Review of a minibinder against a bacterial DinB-like domain-containing protein

The target is a bacterial DinB-like domain-containing protein.

Target sequence: MSIFSDKLEEFKQVKYEVKSLIDLFPPSKREEVLFDKWTLKDVIAHLSHWMEDDLHALNNLAHGKKSYWYPDIEKFNKEGVEKRKKLSWTLVCDEFVSLISNLEAAYTNLPIELQESDMWENHEGTPLRSLIVDIEHWSEEHVPSLTKALEKLGIGAN

Starting binder sequence: FSVSDLTPAEKARRAELFDQLYEVVMRLFNRRLAEASGGGAPSIRELIQQYRKMAQMNDSELAAELEELKAQL

Backbone model:
């Protein structure tokens, strides 16, 4: 039995939830500030930024390298949004979809012996732990916040 | 049911079934939204519950669910 395989499938499932919620927003609401200081486009950019970092760390691990953990999470999040601020909705969404596919492939192809190897120079964290954290991040933070925003717009409020 | 018991081929088939289910679920949900005139609108909770229900299904159950939902289109 593989806990890693179970968690990878759980991660794939939660991504369907998030993608579905994103797709329900009307085009006129894509760049409106609905999430504290962020637009929907910013939320997608934020998720892409974390996936890009995960993908980089997995690729480094697969090549016998470690990555550097970001101690200032607020700065990391801000950079992810600012980096993509001037991109069109289409480009931000295309990147998001591409990163999902690439990240899932990277986890799928990761050799078994690396699934619980530390990825970071300055922090304990394994690919299995990253899956668990990502599932929690998406399901406990973003699914509820996307749901609430849609309900405030009168979409699926029942 | 445990996904870790599936072969690579079975996992690929499961992913294909989920992609197809996603398309049908969203088409049905959007149609209900378009047809609603207030109090009849479908809920986000129902949509999320549908995905979570599918996550607990084996391939045979997923295939049956797909055919059931396609019949509603």
């Amino acid at each position: 039995m593989s806990i890693f395989s179970d968690k990878l499938e759980e991660f794939k499932q939660v991504k369907y939830e998030v993608k579905s919620l994103i797709d329900l927003f009307p085009p006129s609401k894509r760049e409106e500030v609905l999430f504290d200081k962020w637009t929907l486009k910013d939320v997608i950019a934020h998720l892409s930024h974390w996936m890009e970092d995960d993908l980089h760390a997995l690729n480094n691990l697969a090549h016998g390298k470690k990555s550097y953990w970001y101690p200032d999470i607020e700065k990391f999040n801000k950079e992810g949004v600012e980096k993509r601020k001037k991109l069109s909705w289409t480009l931000v969404c295309d990147e998001f979809v591409s990163l999902i596919s690439n990240l899932e492939a990277a986890y799928t192809n990761l050799p078994i012996e690396l699934q619980e190897s530390d990825m970071w120079e300055n922090h304990e964290g394994t690919p299995l732990r990253s899956l668990i954290v990502d599932i929690e991040h998406w399901s406990e933070e973003h699914v509820p916040s996307l749901t609430k925003a849609l309900e405030k717009l009168g979409i699926g409020a029942n | 049911f445990s996904v870790s018991d599936l072969t690579p081929a079975e996992k690929a088939r499961r992913a294909e079934l989920f992609d197809q289910l996603y398309e049908v679920v969203m088409r049905l949900f959007n149609r209900r939204l378009a047809e609603a005139s207030g109090g009849g609108a479908p809920s986000i909770r129902e949509l999320i519950q549908q995905y979570r229900k599918m996550a607990q299904m084996n391939d045979s159950e997923l295939a049956a669910e797909l055919e059931e939902l396609k019949a509603q289109l």

All structures here, and all verdicts on whether a change strengthens, weakens or preserves binding, are computed rather than measured.

Step 1. Lys11Leu + Tyr22Glu alters the binder's first helix, where Lys11 hydrogen-bonds to target Ser5, and Tyr22 lies against target Tyr16, Lys19 and Ser20 while hydrogen-bonding to target Lys19 and Asp23. The variant is compared with the reference, which is the starting design until something improves on it, and its predicted binding is far worse. No reliable binding pose emerges. Glutamate plausibly sacrifices the ring's packing and brings negative charge near target Asp23, though the leucine may also contribute.

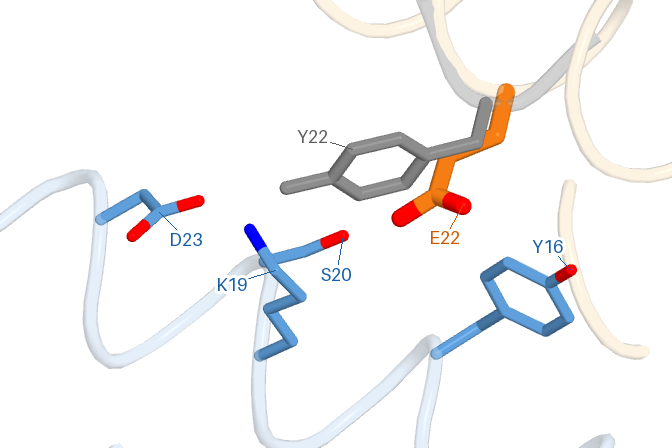
Tyr22Glu overlaid on the reference pose, with the old side chain in gray, the new one in orange and target Tyr16, Lys19, Ser20 and Asp23 in blue. Dashes in these pictures mark polar contacts in a single prediction; the text counts only contacts that most of the models share.

Step 2. Lys11Phe + Ser43Glu replaces the lysine that bonds to target Ser5 and a loop serine that rests on target Asn158. As a variant of the reference, it is predicted to be a much weaker binder. The model cannot place it with confidence. A hydrophobic residue may suit the polar surroundings of binder position 11 poorly, but its effect cannot be separated from the new charge in the loop.

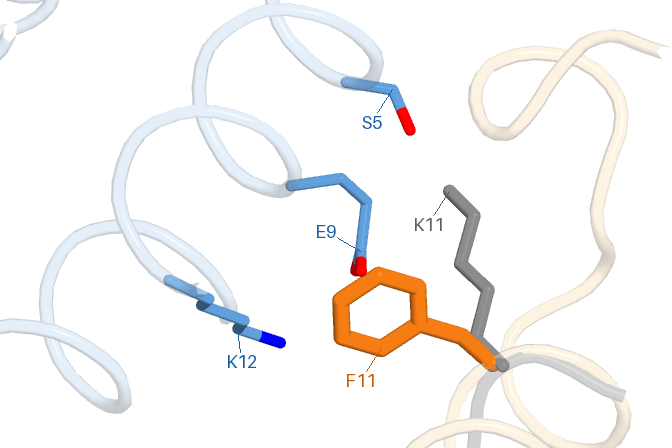
Lys11Phe overlaid on the reference pose, with target Ser5, Glu9 and Lys12.

Step 3. Tyr22Gln + Ile48Lys changes the ring lying across target Tyr16, Lys19 and Ser20, and a second-helix isoleucine that contacts target Glu17 and Leu21. The predicted effect on binding is strongly negative, and the pose is uncertain. Both substitutions put flexible polar groups where the binder offers packing surface, so lost nonpolar contact is a reasonable explanation.

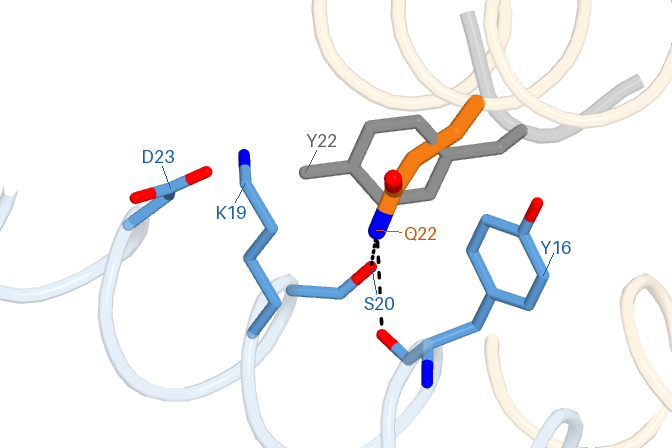
Tyr22Gln beside target Tyr16, Lys19, Ser20 and Asp23.

Step 4. Arg14His + Arg52Tyr exchanges two binder arginines: Arg14, in the first helix, grazes target Glu9, while Arg52, in the second, lies against target Glu17 and forms a salt bridge with it. Given this pair, the model expects greatly diminished binding. It finds no dependable pose. Neither replacement is reliably cationic, which probably makes a poorer match to these glutamates.

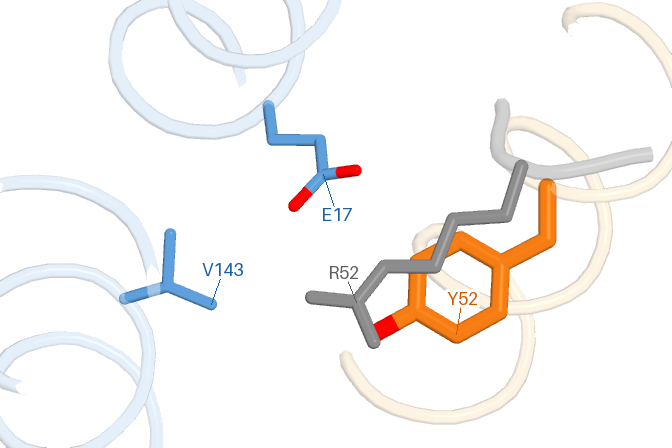
Arg52Tyr superimposed on the reference pose, with target Glu17 and Val143.

Step 5. Arg14Glu + Ser43Asn reverses the charge next to target Glu9 and enlarges the loop residue touching target Asn158. The short version of the prediction: likely far worse binding. There is no trustworthy pose to inspect. Repulsion between the new glutamate and target Glu9 is a candidate cause, with the asparagine's share unknown.

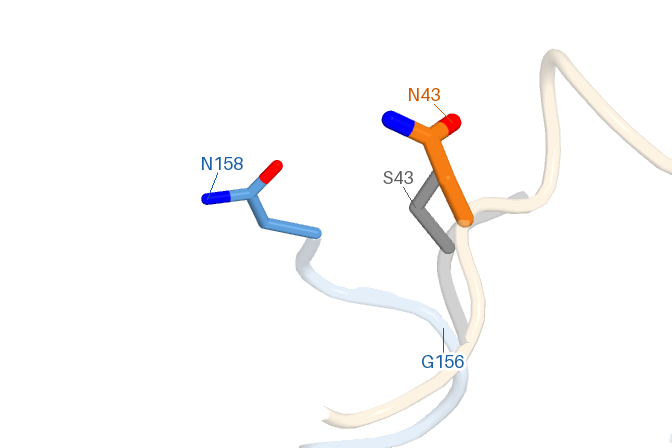
Ser43Asn beside target Gly156 and Asn158.

Step 6. Lys11Gln + Tyr51Phe replaces the partner of target Ser5 and removes the hydroxyl from a second-helix tyrosine that contacts target Tyr16, Glu17 and Ser20, hydrogen-bonding to the last. Evaluated computationally, the pair helps binding, and the variant becomes the reference. Binder Gln11 has no persistent target contact, Phe51 stays against target Tyr16 and Ser20, and binder Arg14 gains a salt bridge with target Glu9. Both old hydrogen bonds thus appear dispensable. The gain may come from the new bridge or from no longer having to strip water from a hydroxyl, and neither substitution can be credited alone.

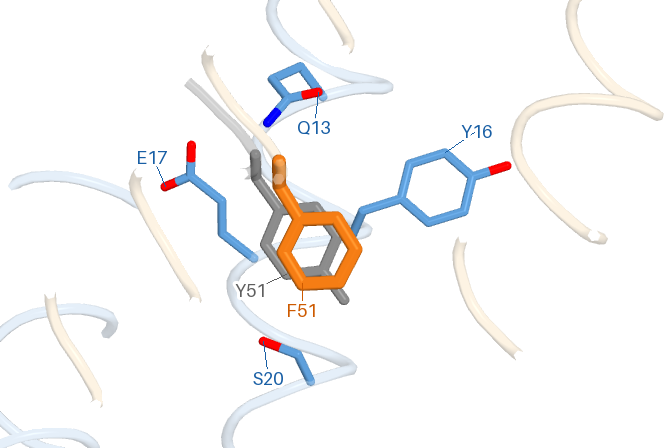
Tyr51Phe among target Gln13, Tyr16, Glu17 and Ser20.

Step 7. Asn30Arg + Ile44Leu changes a first-helix residue that just reaches target Leu24 and a second-helix residue seated on target Thr147 and Leu150. Set against the reference, its computed binding is about equivalent, so neither substitution is kept. Binder Arg30 contacts target Leu24 and hydrogen-bonds to the backbone of target Asp23, while Leu44 keeps the isoleucine's partners. Binder Ala41 loses its contact with target Gly156, and binder Arg45 its salt bridge with target Glu151. The gains and losses may cancel.

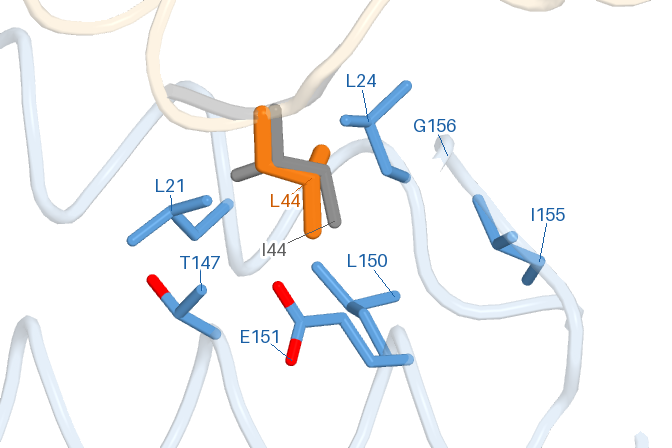
Ile44Leu with target residues including Leu21, Thr147, Leu150 and Glu151.

Step 8. Ser4His + Ile48Arg replaces a loop serine that skims target Met1, Ser2, Ser5 and Asp6, and the isoleucine on target Glu17 and Leu21. This variant of the reference is modelled as a weaker binder. Binder His4 contacts target Met1 and Ser5 and hydrogen-bonds to target Asp6, while Arg48 pairs with target Glu17 but leaves target Leu21. The bridge from binder Arg14 to target Glu9 disappears, and backbone bonds to the target's tail rearrange. The added polar contacts seem not to repay what is lost.

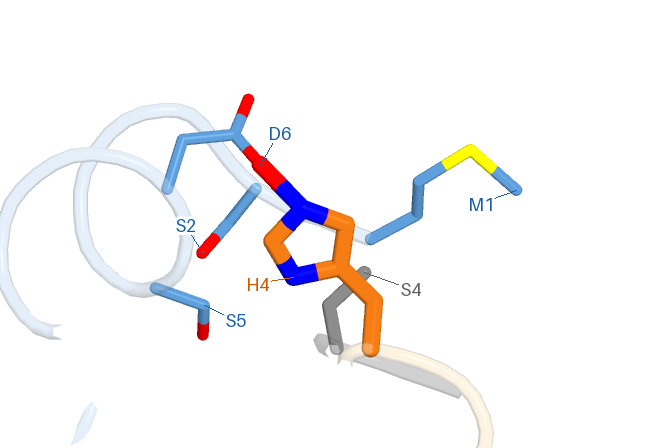
Ser4His beside target Met1, Ser2, Ser5 and Asp6.

Step 9. Met26Lys + Arg45Lys changes a first-helix methionine lying on target Ser20 and Leu24, and the second-helix arginine paired with target Glu151. The computed effect on binding is negative. Binder Lys26 forms a salt bridge with target Asp23 but sits near the like charge of target Lys19, and Lys45 holds no lasting contact. Trading hydrophobic packing for mixed electrostatics is a likely cost, although the change at binder position 45 may add to it.

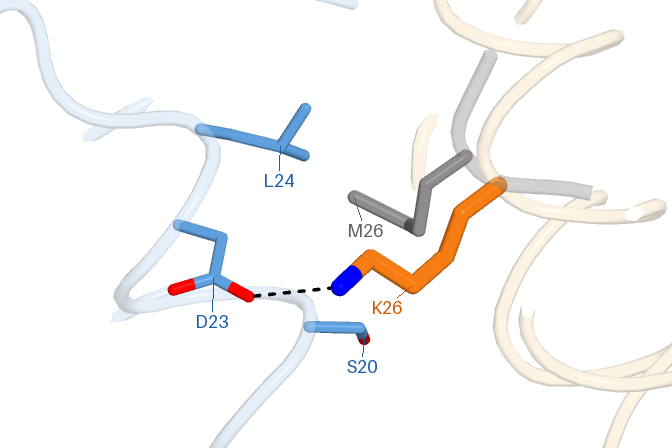
Met26Lys beside target Ser20, Asp23 and Leu24.

Step 10. Val3Asn + Arg52Leu replaces a loop valine resting on target Glu9 and the arginine that bridges to target Glu17. With these substitutions, the model expects sharply diminished binding and settles on no clear pose. Leucine, like tyrosine in step 4, cannot supply a countercharge for target Glu17. That suggests the salt bridge matters, though each variant carries a second change.

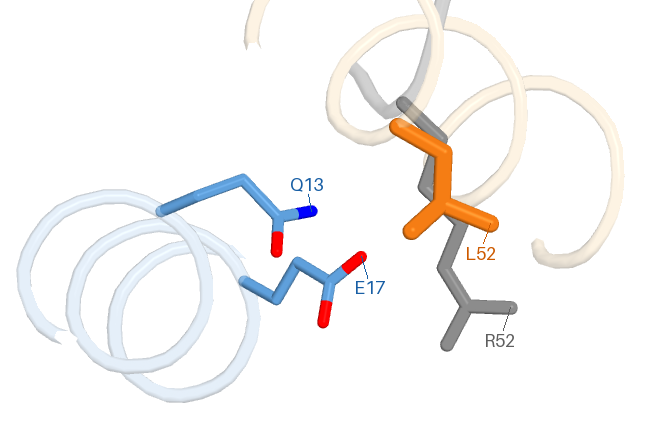
Arg52Leu beside target Gln13 and Glu17.

Step 11. Arg14Leu + Ile44Val removes the arginine now paired with target Glu9 and shortens the side chain on target Thr147 and Leu150. In short, the prediction is much worse binding. The variant has no reliable placement. Losing a charge pair in one region and some hydrophobic bulk in another could loosen both at once.

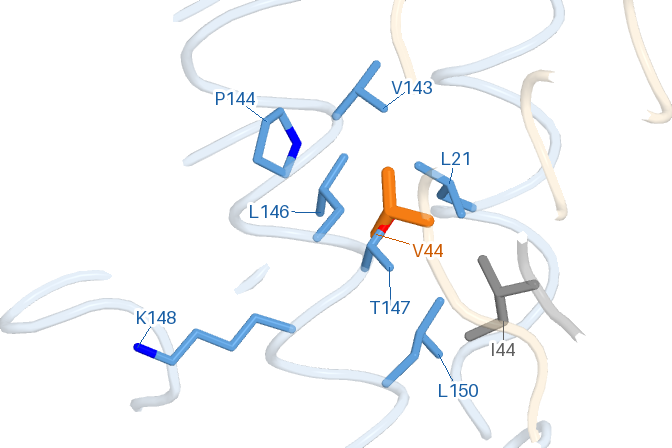
Ile44Val overlaid on the reference pose, with target residues including Leu21, Thr147 and Leu150.

Step 12. Arg14Gln + Phe51Ala neutralizes the partner of target Glu9 and cuts the ring on target Tyr16 and Ser20 back to a methyl group. In the computed evaluation, the pair hurts binding severely. The pose is unresolved, but alanine would presumably leave a gap in the middle of the interface, and glutamine cannot preserve a salt bridge.

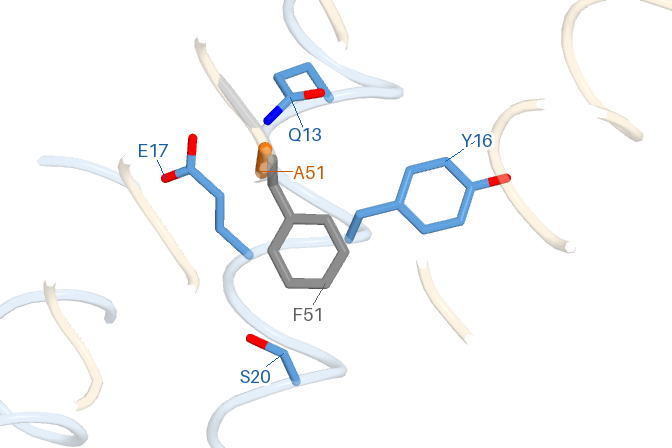
Phe51Ala superimposed on the reference pose, with target Gln13, Tyr16, Glu17 and Ser20.

Step 13. Leu33Tyr + Leu47Tyr changes a first-helix leucine against target Ile155 and a second-helix leucine in slight contact with target Ser20 and Leu24. Compared with the reference, its modelled binding is far worse. No convincing complex forms. The larger, more polar rings may crowd the target or disturb how the binder's own helices fit together.

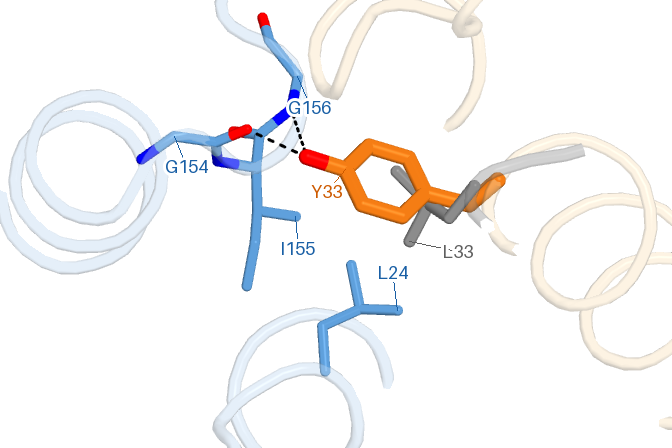
Leu33Tyr beside target Leu24, Gly154, Ile155 and Gly156.

Step 14. Tyr22Glu + Ile48Thr replaces the tyrosine that covers target Tyr16, Lys19 and Ser20 and hydrogen-bonds to target Asp23 and the Ser20 backbone, along with the isoleucine on target Glu17 and Leu21. As a variant of the reference, it is expected to be a far weaker binder. Its pose remains undetermined. Together with steps 1 and 3, this suggests that binder Tyr22 is an anchor, although it is never changed alone.

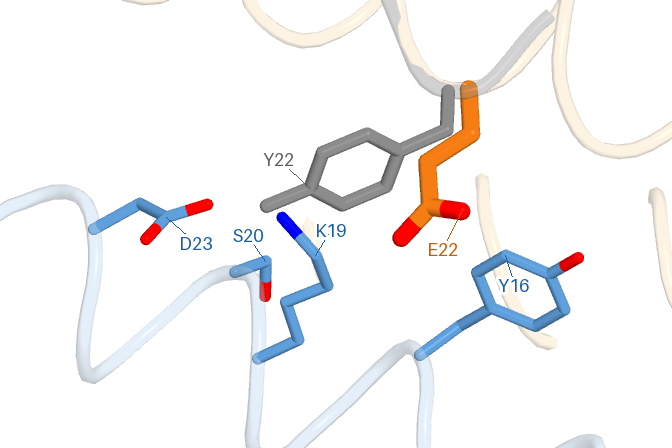
Tyr22Glu overlaid on the reference pose, with target Tyr16, Lys19, Ser20 and Asp23.

Step 15. Phe18Met + Ile44Leu exchanges a first-helix ring touching target Tyr16 for a flexible chain, and moves the branch point of the residue on target Thr147 and Leu150. The predicted effect on binding is positive, and both substitutions enter the reference. Each new side chain keeps its predecessor's partners, while binder Arg45 loses its bridge to target Glu151, so the contacts do not explain the gain. Methionine may fit target Tyr16 more closely, given that Ile44Leu brings no net gain in step 7, but the accompanying Asn30Arg clouds that comparison.

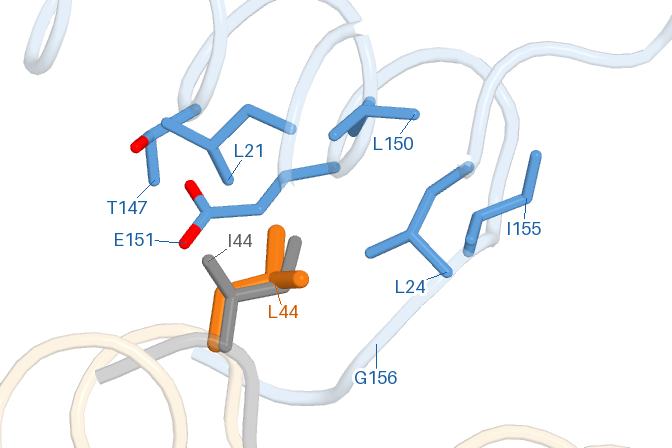
Ile44Leu with target residues including Leu21, Leu24, Thr147, Leu150 and Ile155.

Step 16. Ala15Asp + Glu68Arg changes a first-helix alanine that brushes target Tyr16 and a third-helix glutamate with no regular target contact. Given this pair, the model expects greatly reduced binding. Binder Asp15 forms a salt bridge with target Lys12, Arg68 finds no stable partner, and the pose shifts. Hydrogen bonds from binder Tyr22 and Pro42 to the backbone of target Ser20 and Ala157, respectively, are lost. The new bridge may draw the binder out of a better alignment.

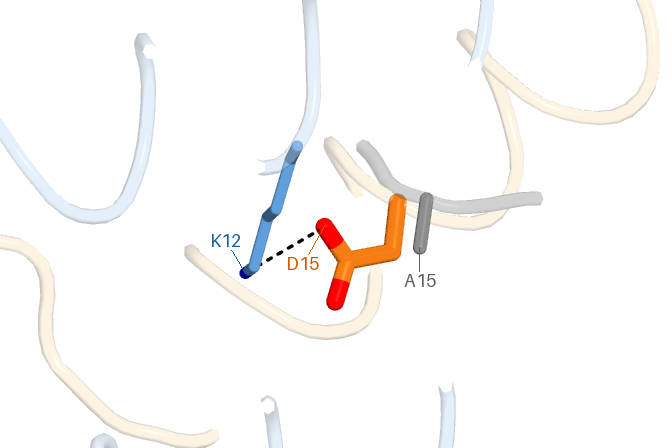
Ala15Asp beside target Lys12.

Step 17. Ala15Asp + Ser43Thr combines the same substitution near target Tyr16 with a change to the loop serine, which now lightly touches target Ala157. The short version from the model: likely far worse binding. The bridge to target Lys12 returns, and binder Thr43 only grazes target Gly156 and Ala157. Despite some new packing elsewhere, the same hydrogen bonds vanish and binder Ile48 leaves target Leu21. The repetition points to Ala15Asp as the probable cause.

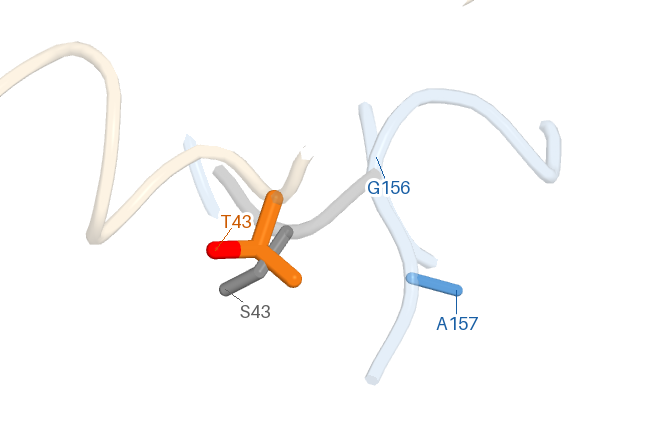
Ser43Thr beside target Gly156 and Ala157.

Step 18. Asp19Met + Leu44Glu replaces a first-helix aspartate that hydrogen-bonds to target Tyr16 and the leucine on target Thr147 and Leu150. On evaluation, the pair is predicted to hurt binding badly. The binder cannot be positioned reliably. A carboxylate is probably costly to bury in that largely hydrophobic patch, and methionine gives up the aspartate's hydrogen bond.

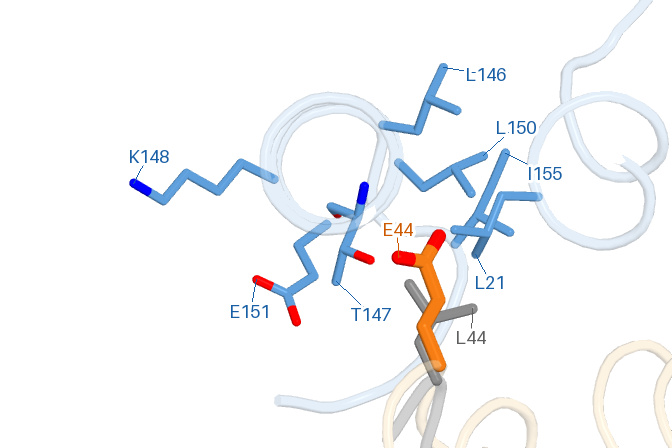
Leu44Glu overlaid on the reference pose, with target residues including Leu21, Thr147, Leu150 and Glu151.

Step 19. Met18His + Asp19Trp changes adjacent binder residues that meet target Tyr16, the first by packing and the second by a hydrogen bond. Judged against the reference, its predicted binding is far worse. Both new rings contact target Tyr16, Trp19 also reaches target Lys19, and the backbone of binder Phe51 gains a hydrogen bond to target Gln13. These additions apparently do not offset the lost aspartate bond, the added bulk or the more polar histidine, and the contacts do not show which matters most.

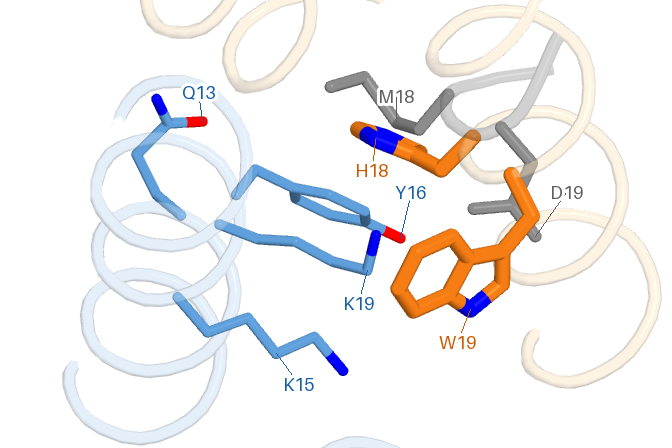
Met18His + Asp19Trp among target Gln13, Lys15, Tyr16 and Lys19.

The best design is the reference from step 15, carrying Lys11Gln + Phe18Met + Ile44Leu + Tyr51Phe. Its predicted binding is far better than that of the starting design, and its interface is modelled with confidence.

Final binder sequence: FSVSDLTPAEQARRAELMDQLYEVVMRLFNRRLAEASGGGAPSLRELIQQFRKMAQMNDSELAAELEELKAQL

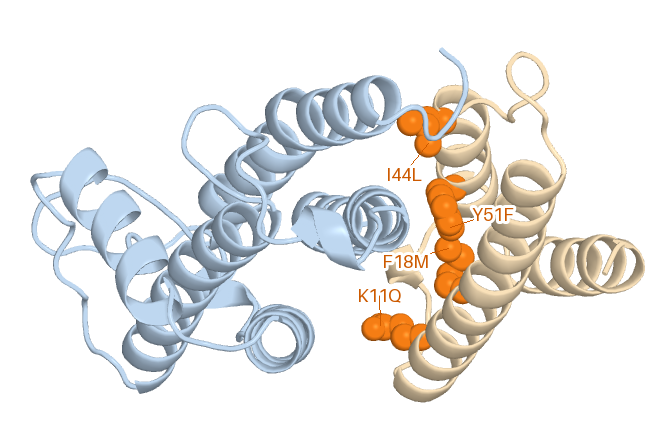
The final complex, with the target in pale blue, the binder in pale orange and the side chains that differ from the start as orange spheres.

The predictions favor a binder that lays aromatic and hydrophobic side chains along the target helix running through Tyr16, Ser20, Leu21 and Leu24. On the binder, that means a tyrosine at 22 that both packs and hydrogen-bonds, a phenyl ring at 51, methionines at 18 and 26, and an aliphatic residue at 48. Binder Leu44 and Leu33 extend this surface to target Thr147, Leu150 and Ile155. Binder Phe29 on target Leu24 and the backbone bond from binder Pro42 to target Ala157 also belong to the modelled interface, though neither position is varied.

Around this core, the predictions favor binder arginines at 14 and 52, facing target Glu9 and Glu17, and an aspartate at 19 for target Tyr16. Binder position 15 appears better as alanine than aspartate, while positions 11 and 45 need not keep their polar contacts.

The predictions disfavor charged or small polar replacements at binder positions 22, 26, 44 and 48, loss of the ring at 51 or the positive charges at 14 and 52, and tyrosines at 33 and 47 together. A new salt bridge does not appear to pay when it displaces packing or shifts the pose. Since all substitutions come in pairs, these preferences are inferences, but the predicted gains come from modest changes that keep the hydrophobic contacts largely intact.